# Mutations in a minibinder against a NUDIX hydrolase

The target was a NUDIX hydrolase from Streptomyces clavuligerus.

Target sequence: MLRTAPSAAVHPAAGFTASHRSPGRVTAVITRPGRGEVLLVARRGPGGALRWQLPTSGIRSGETAAAAARRAALDDTGVRVDPDVRLEHTGARAECRQIHMVCTVTAGVAYVPPGRGIADVAWVSPTALTAYLPRLCASLHRLLNPRPVPGLTP

Starting binder: MVEEKIKEFKKFLEKFKKGHSLAQQELQDIAENGTDEEKEKFFANPKVMKKFMEKIKELASIKPGTDKHAELNKKYHKEFLETLKKLLS

Predicted starting complex, target first:
């Protein structure tokens, strides 16, 4: 069952000219059940340095964002997931405007797949995410690191 | 007893909470979700456990996002999977 998080902006279908770009991209926010850790991949960025990032993929023609997130998780890390929450417009930067699918691992063991341009893979605690992802969208960070509200359980 | 060894491993891991190597997370998965045979073969085997705890500690001292970390993480994960296959064969 897929649901949209309350903090995500709803993007109505734009008019013909605004919506006629190719299908967007999805970012898979892969969480480990019970532990909340997030699965990251490292790829080479400009200049050859490794850059940590969330798995991502273009959405194929006729493919839902949820299906694309499942495919990104499997292809980039080897895990199977259930997409739980759809987030849109998690920040102002271009990478934050992609659809983010928060997913839970259901099967498989993460590994570094050959031939995908991925050099490293790690499970990262939600509190350590900014050390790996300095450009992490603030609303996504807050979602993954909820603060206790006085009188409520975290 | 295996449960005592798992408890010791979890205390060891508290020193390395920020990001986890793939081999480390495989061991955590065995500790929490593994079969009795997997748990016994790893956690009651002091040579195997010493080997992987040393590798976890080494990786924790290396900055993630470096080629050294990437290479050792991949190498030690492969070694873990080979060890698992051998112990369960």
């Amino acid at each position: 069952m897929l649901r949209t998080a309350p903090s995500a902006a709803v993007h109505p279908a734009a008019g013909f000219t605004a919506s006629h770009r190719s299908p967007g991209r999805v970012t898979a926010v892969i969480t480990r059940p019970g532990r909340g850790e997030v699965l990251l991949v490292a790829r080479r960025g400009p200049g050859g340095a490794l850059r940590w990032q969330l798995p991502t993929s273009g959405i194929r023609s006729g493919e839902t964002a949820a299906a694309a997130a499942r495919r990104a998780a499997l292809d980039d890390t080897g895990v199977r997931v259930d997409p739980d929450v759809r987030l849109e417009h998690t920040g102002a930067r271009a990478e934050c405007r992609q659809i983010h699918m928060v997913c839970t691992v259901t099967a498989g063991v993460a590994y570094v797949p050959p031939g995908r341009g991925i050099a490293d893979v790690a499970w990262v605690s939600p509190t350590a995410l900014t050390a790996y992802l300095p450009r992490l969208c603030a609303s996504l960070h807050r979602l993954l690191n909820p603060r206790p509200v006085p009188g409520l359980t975290p | 007893m295996v449960e005592e060894k798992i408890k010791e491993f979890k205390k060891f891991l508290e020193k390395f909470k920020k990001g986890h190597s793939l081999a480390q997370q495989e061991l955590q998965d065995i500790a929490e979700n593994g079969t009795d045979e997997e748990k016994e073969k790893f956690f009651a085997n002091p040579k195997v456990m010493k080997k992987f705890m040393e590798k976890i500690k080494e990786l924790a001292s290396i900055k993630p996002g470096t080629d050294k970390h990437a290479e050792l993480n991949k190498k030690y994960h492969k070694e873990f999977l080979e060890t698992l296959k051998k112990l369960l064969s």

All structures and binding outcomes described here were computed, and none was measured in an assay.

1. The first variant combined A70F and H77Y. Binder A70 lay against target D120 and hydrogen-bonded to it through the backbone, while binder H77 rested on target Y111. Predicted binding was greatly reduced, and no reliable binding mode emerged. Phenylalanine may have been too large for position 70, but the two effects could not be separated.

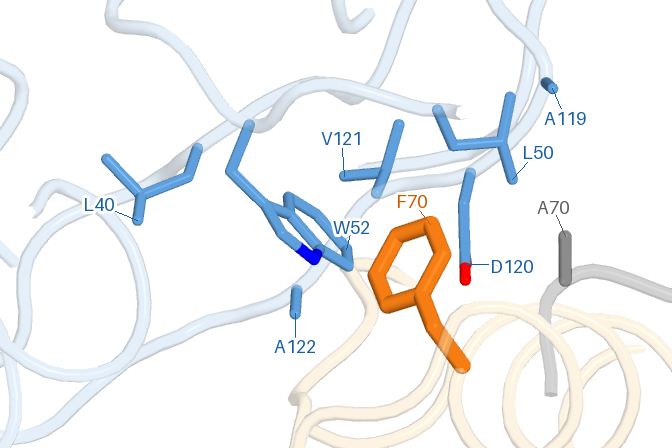
A70F overlaid on the earlier pose, with the old side chain gray, the new one orange and target residues, including W52, A119 and D120, blue. These views use one predicted model apiece and draw its polar contacts as dashes; the text counts only contacts that most of the models share.

2. G65Y and A70I replaced a loop glycine that grazed target L50 and W52, and the same helix 5 alanine. Predicted affinity fell far below that of the start. The binder could not be placed with confidence, perhaps because of crowding at position 70 or the loss of glycine's flexibility.

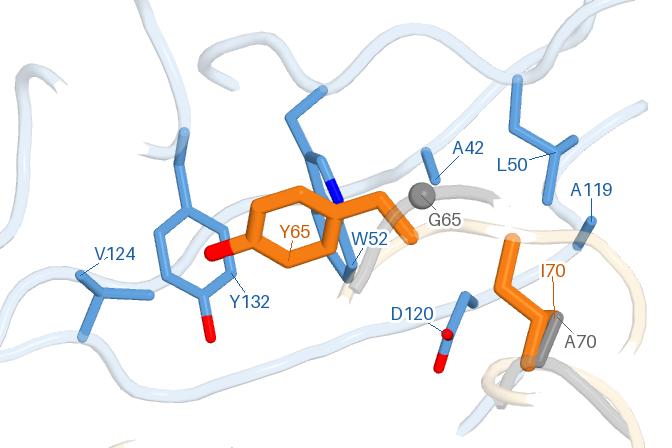
G65Y and A70I overlaid on the earlier pose, near target L50, W52 and D120.

3. A70N changed only the alanine beside target D120. It was predicted to impair binding severely, and the pose was again uncertain. Aromatic, branched and polar replacements had now all appeared in poor variants, suggesting that the close backbone approach left room for little beyond a methyl group.

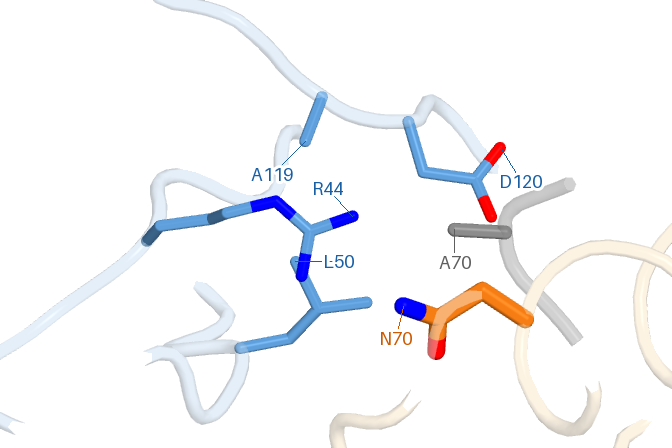
A70N with target R44, L50, A119 and D120.

4. H69E replaced the neighboring histidine, which hydrogen-bonded to target D120. The predicted loss was large, so the start remained the running best. There was no dependable complex to inspect, but a carboxylate facing an aspartate would probably have traded a hydrogen bond for repulsion.

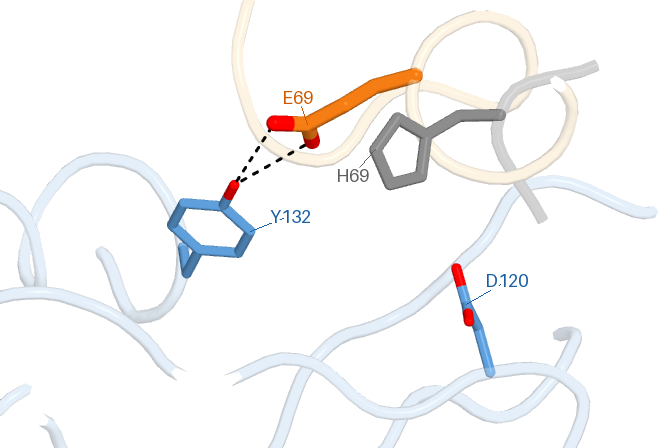
H69E with target D120 and Y132.

5. Q25N shortened a helix 2 glutamine that hydrogen-bonded to target R32 and W123, including the tryptophan's backbone, and also leaned on W123. Predicted binding was improved, and this variant became the running best. N25 kept the bond to R32 and the packing on W123. With no contact added, the gain had no evident explanation, though a shorter amide may have cost less to immobilize.

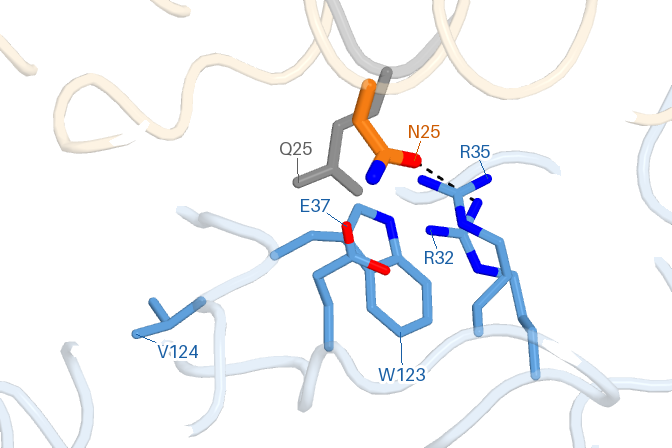
Q25N among target R32, R35, E37 and W123.

6. G19L and Q28I altered a loop glycine with no persistent target contact and a helix 2 glutamine lying against target R35. Predicted affinity rose, and both mutations were carried forward. L19 settled onto target A122, V124 and Y132, while I28 stayed on R35. Binder K18 also gained a backbone hydrogen bond with target S125 and contact with A128. Covering the hydrophobic patch was a plausible cause, although neither mutation was tested alone.

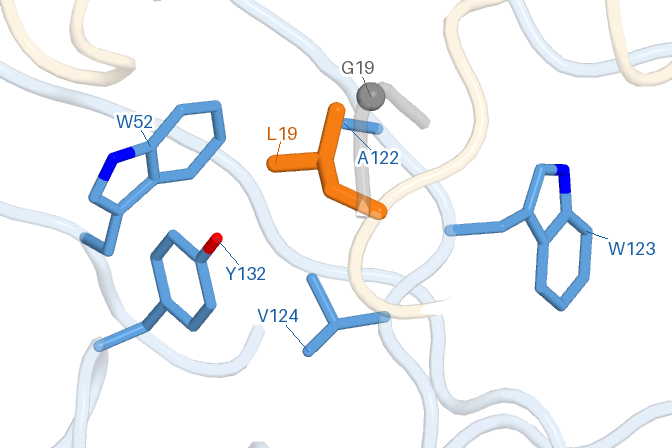
G19L near target A122, V124 and Y132, with the old binder overlaid on the new pose.

7. K18S replaced the loop lysine that now touched target A128 and paired with the backbone of S125. The result was a large predicted loss. S18 made no lasting contact, binder I28 left target R35, and binder A70 lost its bond to target D120. Serine could in principle have made the same backbone bond, so lysine's long side chain probably helped to seat the loop.

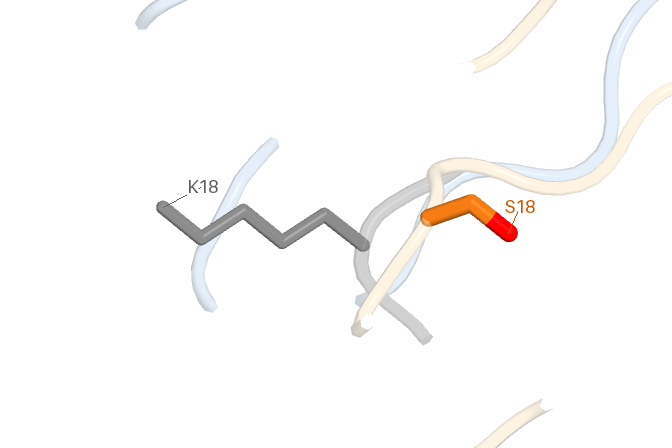
K18S, with the old binder overlaid on the new pose.

8. L19M exchanged the leucine on target A122, V124 and Y132 for a longer, unbranched side chain. It was predicted to improve binding and joined the running best. M19 retained those partners and also reached target W52, presumably because its flexible thioether chain could follow the aromatic surface farther.

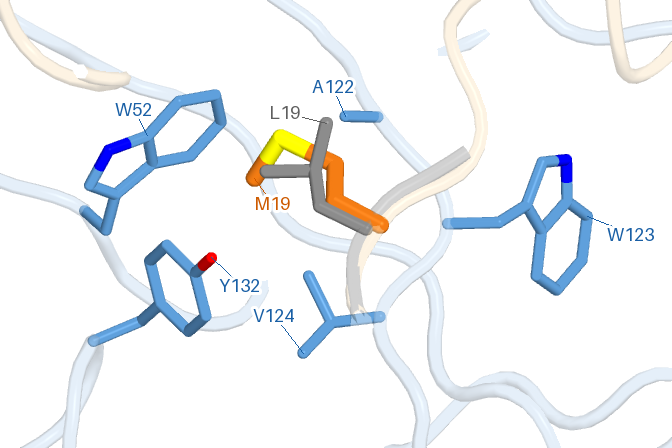
L19M with target W52, A122, V124 and Y132.

9. P64W replaced a loop proline nestled against target W52 and Y132. Predicted affinity fell steeply. W64 touched target W52 and A122 but not Y132, while binder M19 lost A122 and binder A70 lost its bond to target D120. The indole seemed to compete with M19 for space, and removing proline may also have loosened the loop.

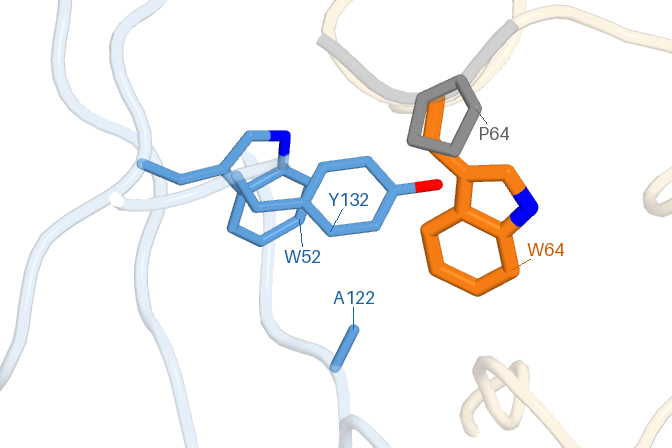
P64W with target W52, A122 and Y132.

10. E26I put a branched hydrophobic residue in helix 2, where glutamate had rested on target V109. Predicted binding was sharply reduced, with no trustworthy pose. The original contact did not explain this, since isoleucine would ordinarily suit a valine neighbor.

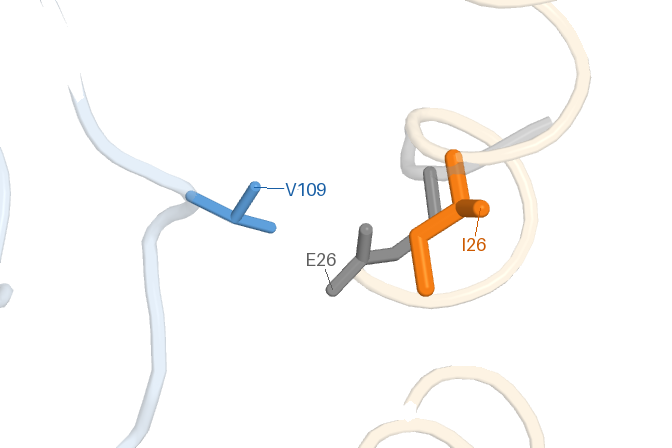
E26I beside target V109.

11. K18Q and E32P changed the lysine at target S125 and A128, and the glutamate that formed a salt bridge with target R35. Together they were predicted to impair binding badly, and the model found no convincing placement. Proline removed the charge and may have distorted helix 2, but the earlier K18S result suggested that losing the lysine could also have contributed.

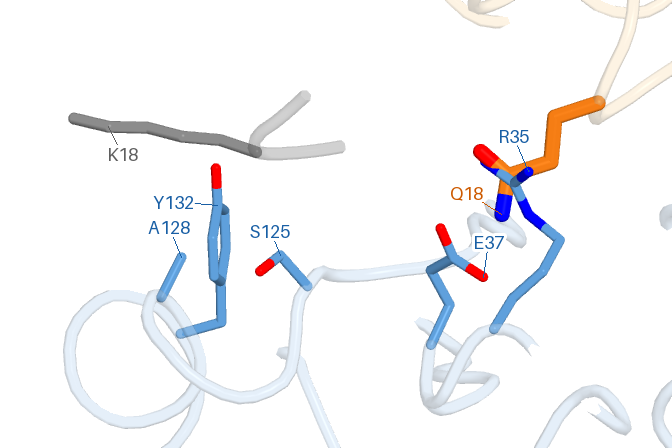
K18Q overlaid on the earlier pose, near target S125, A128 and Y132.

12. L22R introduced a charge where a helix 2 leucine sat among target A110, Y111 and V121. A large predicted loss followed, and the complex was poorly defined. This largely nonpolar site probably could not compensate for stripping water from a guanidinium group.

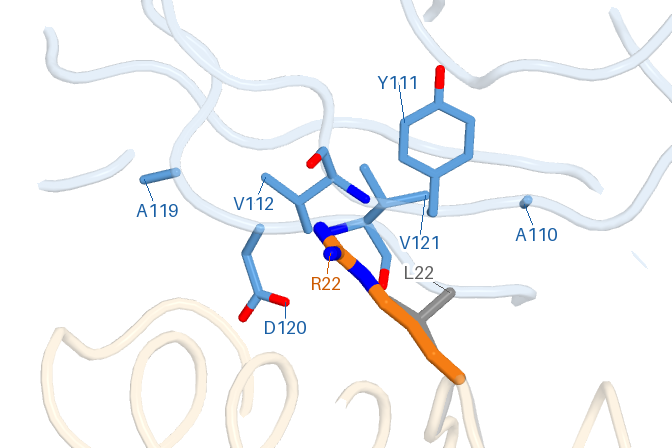
L22R overlaid on the earlier pose, among target A110, Y111 and V121.

13. H69Y gave a larger, neutral ring to the position that hydrogen-bonded to target D120. Predicted affinity fell far below that of the running best. Y69 touched D120 without the hydrogen bond, binder L22 came away from target A110 and Y111, and binder P64 from target W52. Taken with H69E, this suggested a need for a hydrogen-bond donor of about histidine's reach.

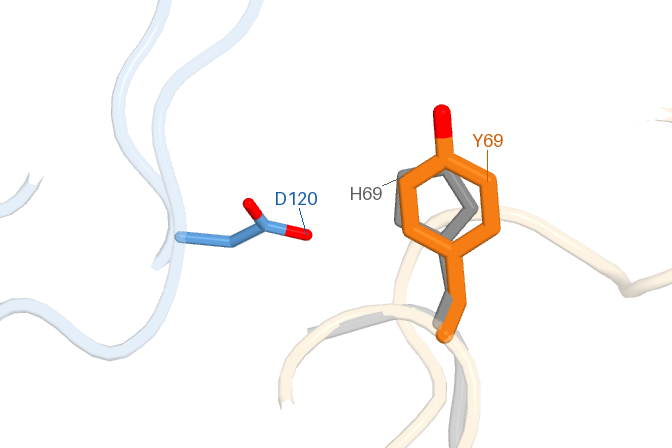
H69Y beside target D120.

14. N33W enlarged a helix 2 residue that had no regular partner on the target. Predicted binding was much reduced. W33 met target P46, and the binder adopted a different pose. An exposed tryptophan may have favored a competing arrangement over the established interface.

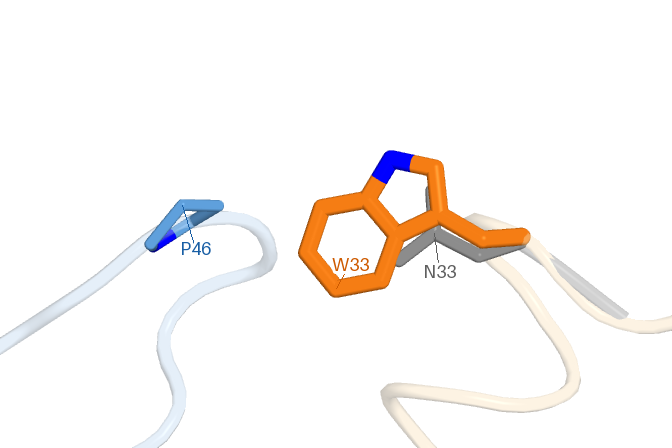
N33W near target P46, with the old binder overlaid on the new pose.

15. P64I and H77V replaced the proline on target W52 and Y132 and the helix 5 histidine on target Y111. The pair brought a heavy predicted loss. I64 kept proline's partners, but V77 made no stable contact and the binder shifted, separating its M19 from target W52 and breaking the bond from its A70 to target D120. Either an altered loop or valine's shorter reach could have been responsible.

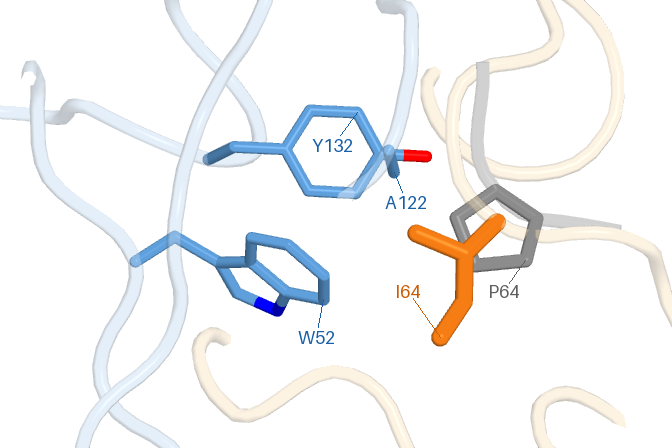
P64I near target W52, A122 and Y132, with the old binder overlaid on the new pose.

16. I28M lengthened a helix 2 side chain that only brushed target R32 and R35 in the running best. Predicted binding was reduced, though less drastically than in the preceding variant, and isoleucine was kept. M28 lay against target R35, and binder H20 gained a hydrogen bond to target E37, so the contacts did not account for the loss.

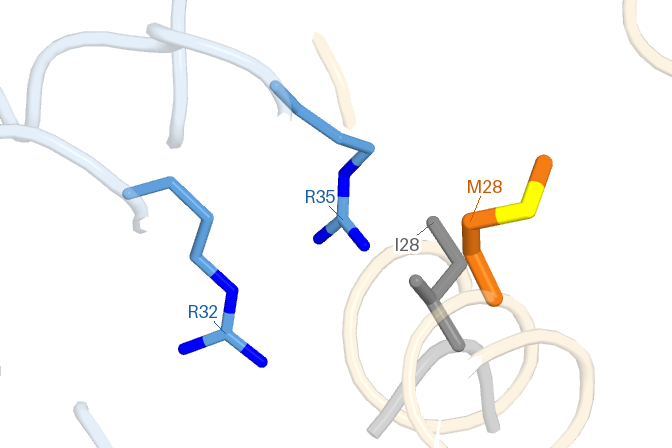
I28M with target R32 and R35.

The best design overall carried G19M, Q25N and Q28I. Its interface was modelled with confidence, and its predicted binding was greatly improved over the start.

Final binder: MVEEKIKEFKKFLEKFKKMHSLAQNELIDIAENGTDEEKEKFFANPKVMKKFMEKIKELASIKPGTDKHAELNKKYHKEFLETLKKLLS

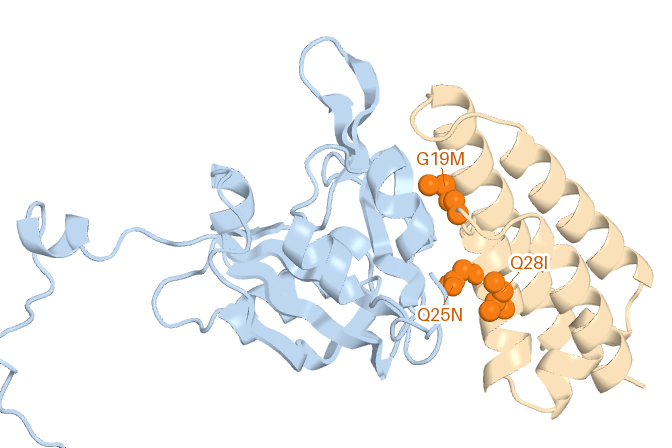
The final complex, with the target pale blue, the binder pale orange and side chains that differ from the start as orange spheres.

Against this target, the predictions favored a flexible hydrophobic residue at binder position 19, with methionine ahead of leucine, to cover target W52, A122, V124 and Y132. Binder P64 shared that patch, while binder K18 and H20 paired with the target backbone at S125 and W123. On helix 2, the preferred residues were leucine at 22 for the nonpolar site around target Y111, a short amide at 25 for R32 and W123, and glutamate at 26 beside V109. Isoleucine ranked above methionine at 28. On helix 5, the predictions favored histidine at 69 and a small alanine at 70, which joined binder N73 around target D120.

The best model also kept salt bridges from binder E32 and D67 to target R35 and R44, and packing of binder K74 and H77 against target V112 and Y111, although none of these binder positions was varied alone. The changes to avoid, according to the predictions, were added bulk at 70, an acid or a larger ring at 69, arginine at 22, tryptophan at 33, and replacement of the loop residues K18 and P64.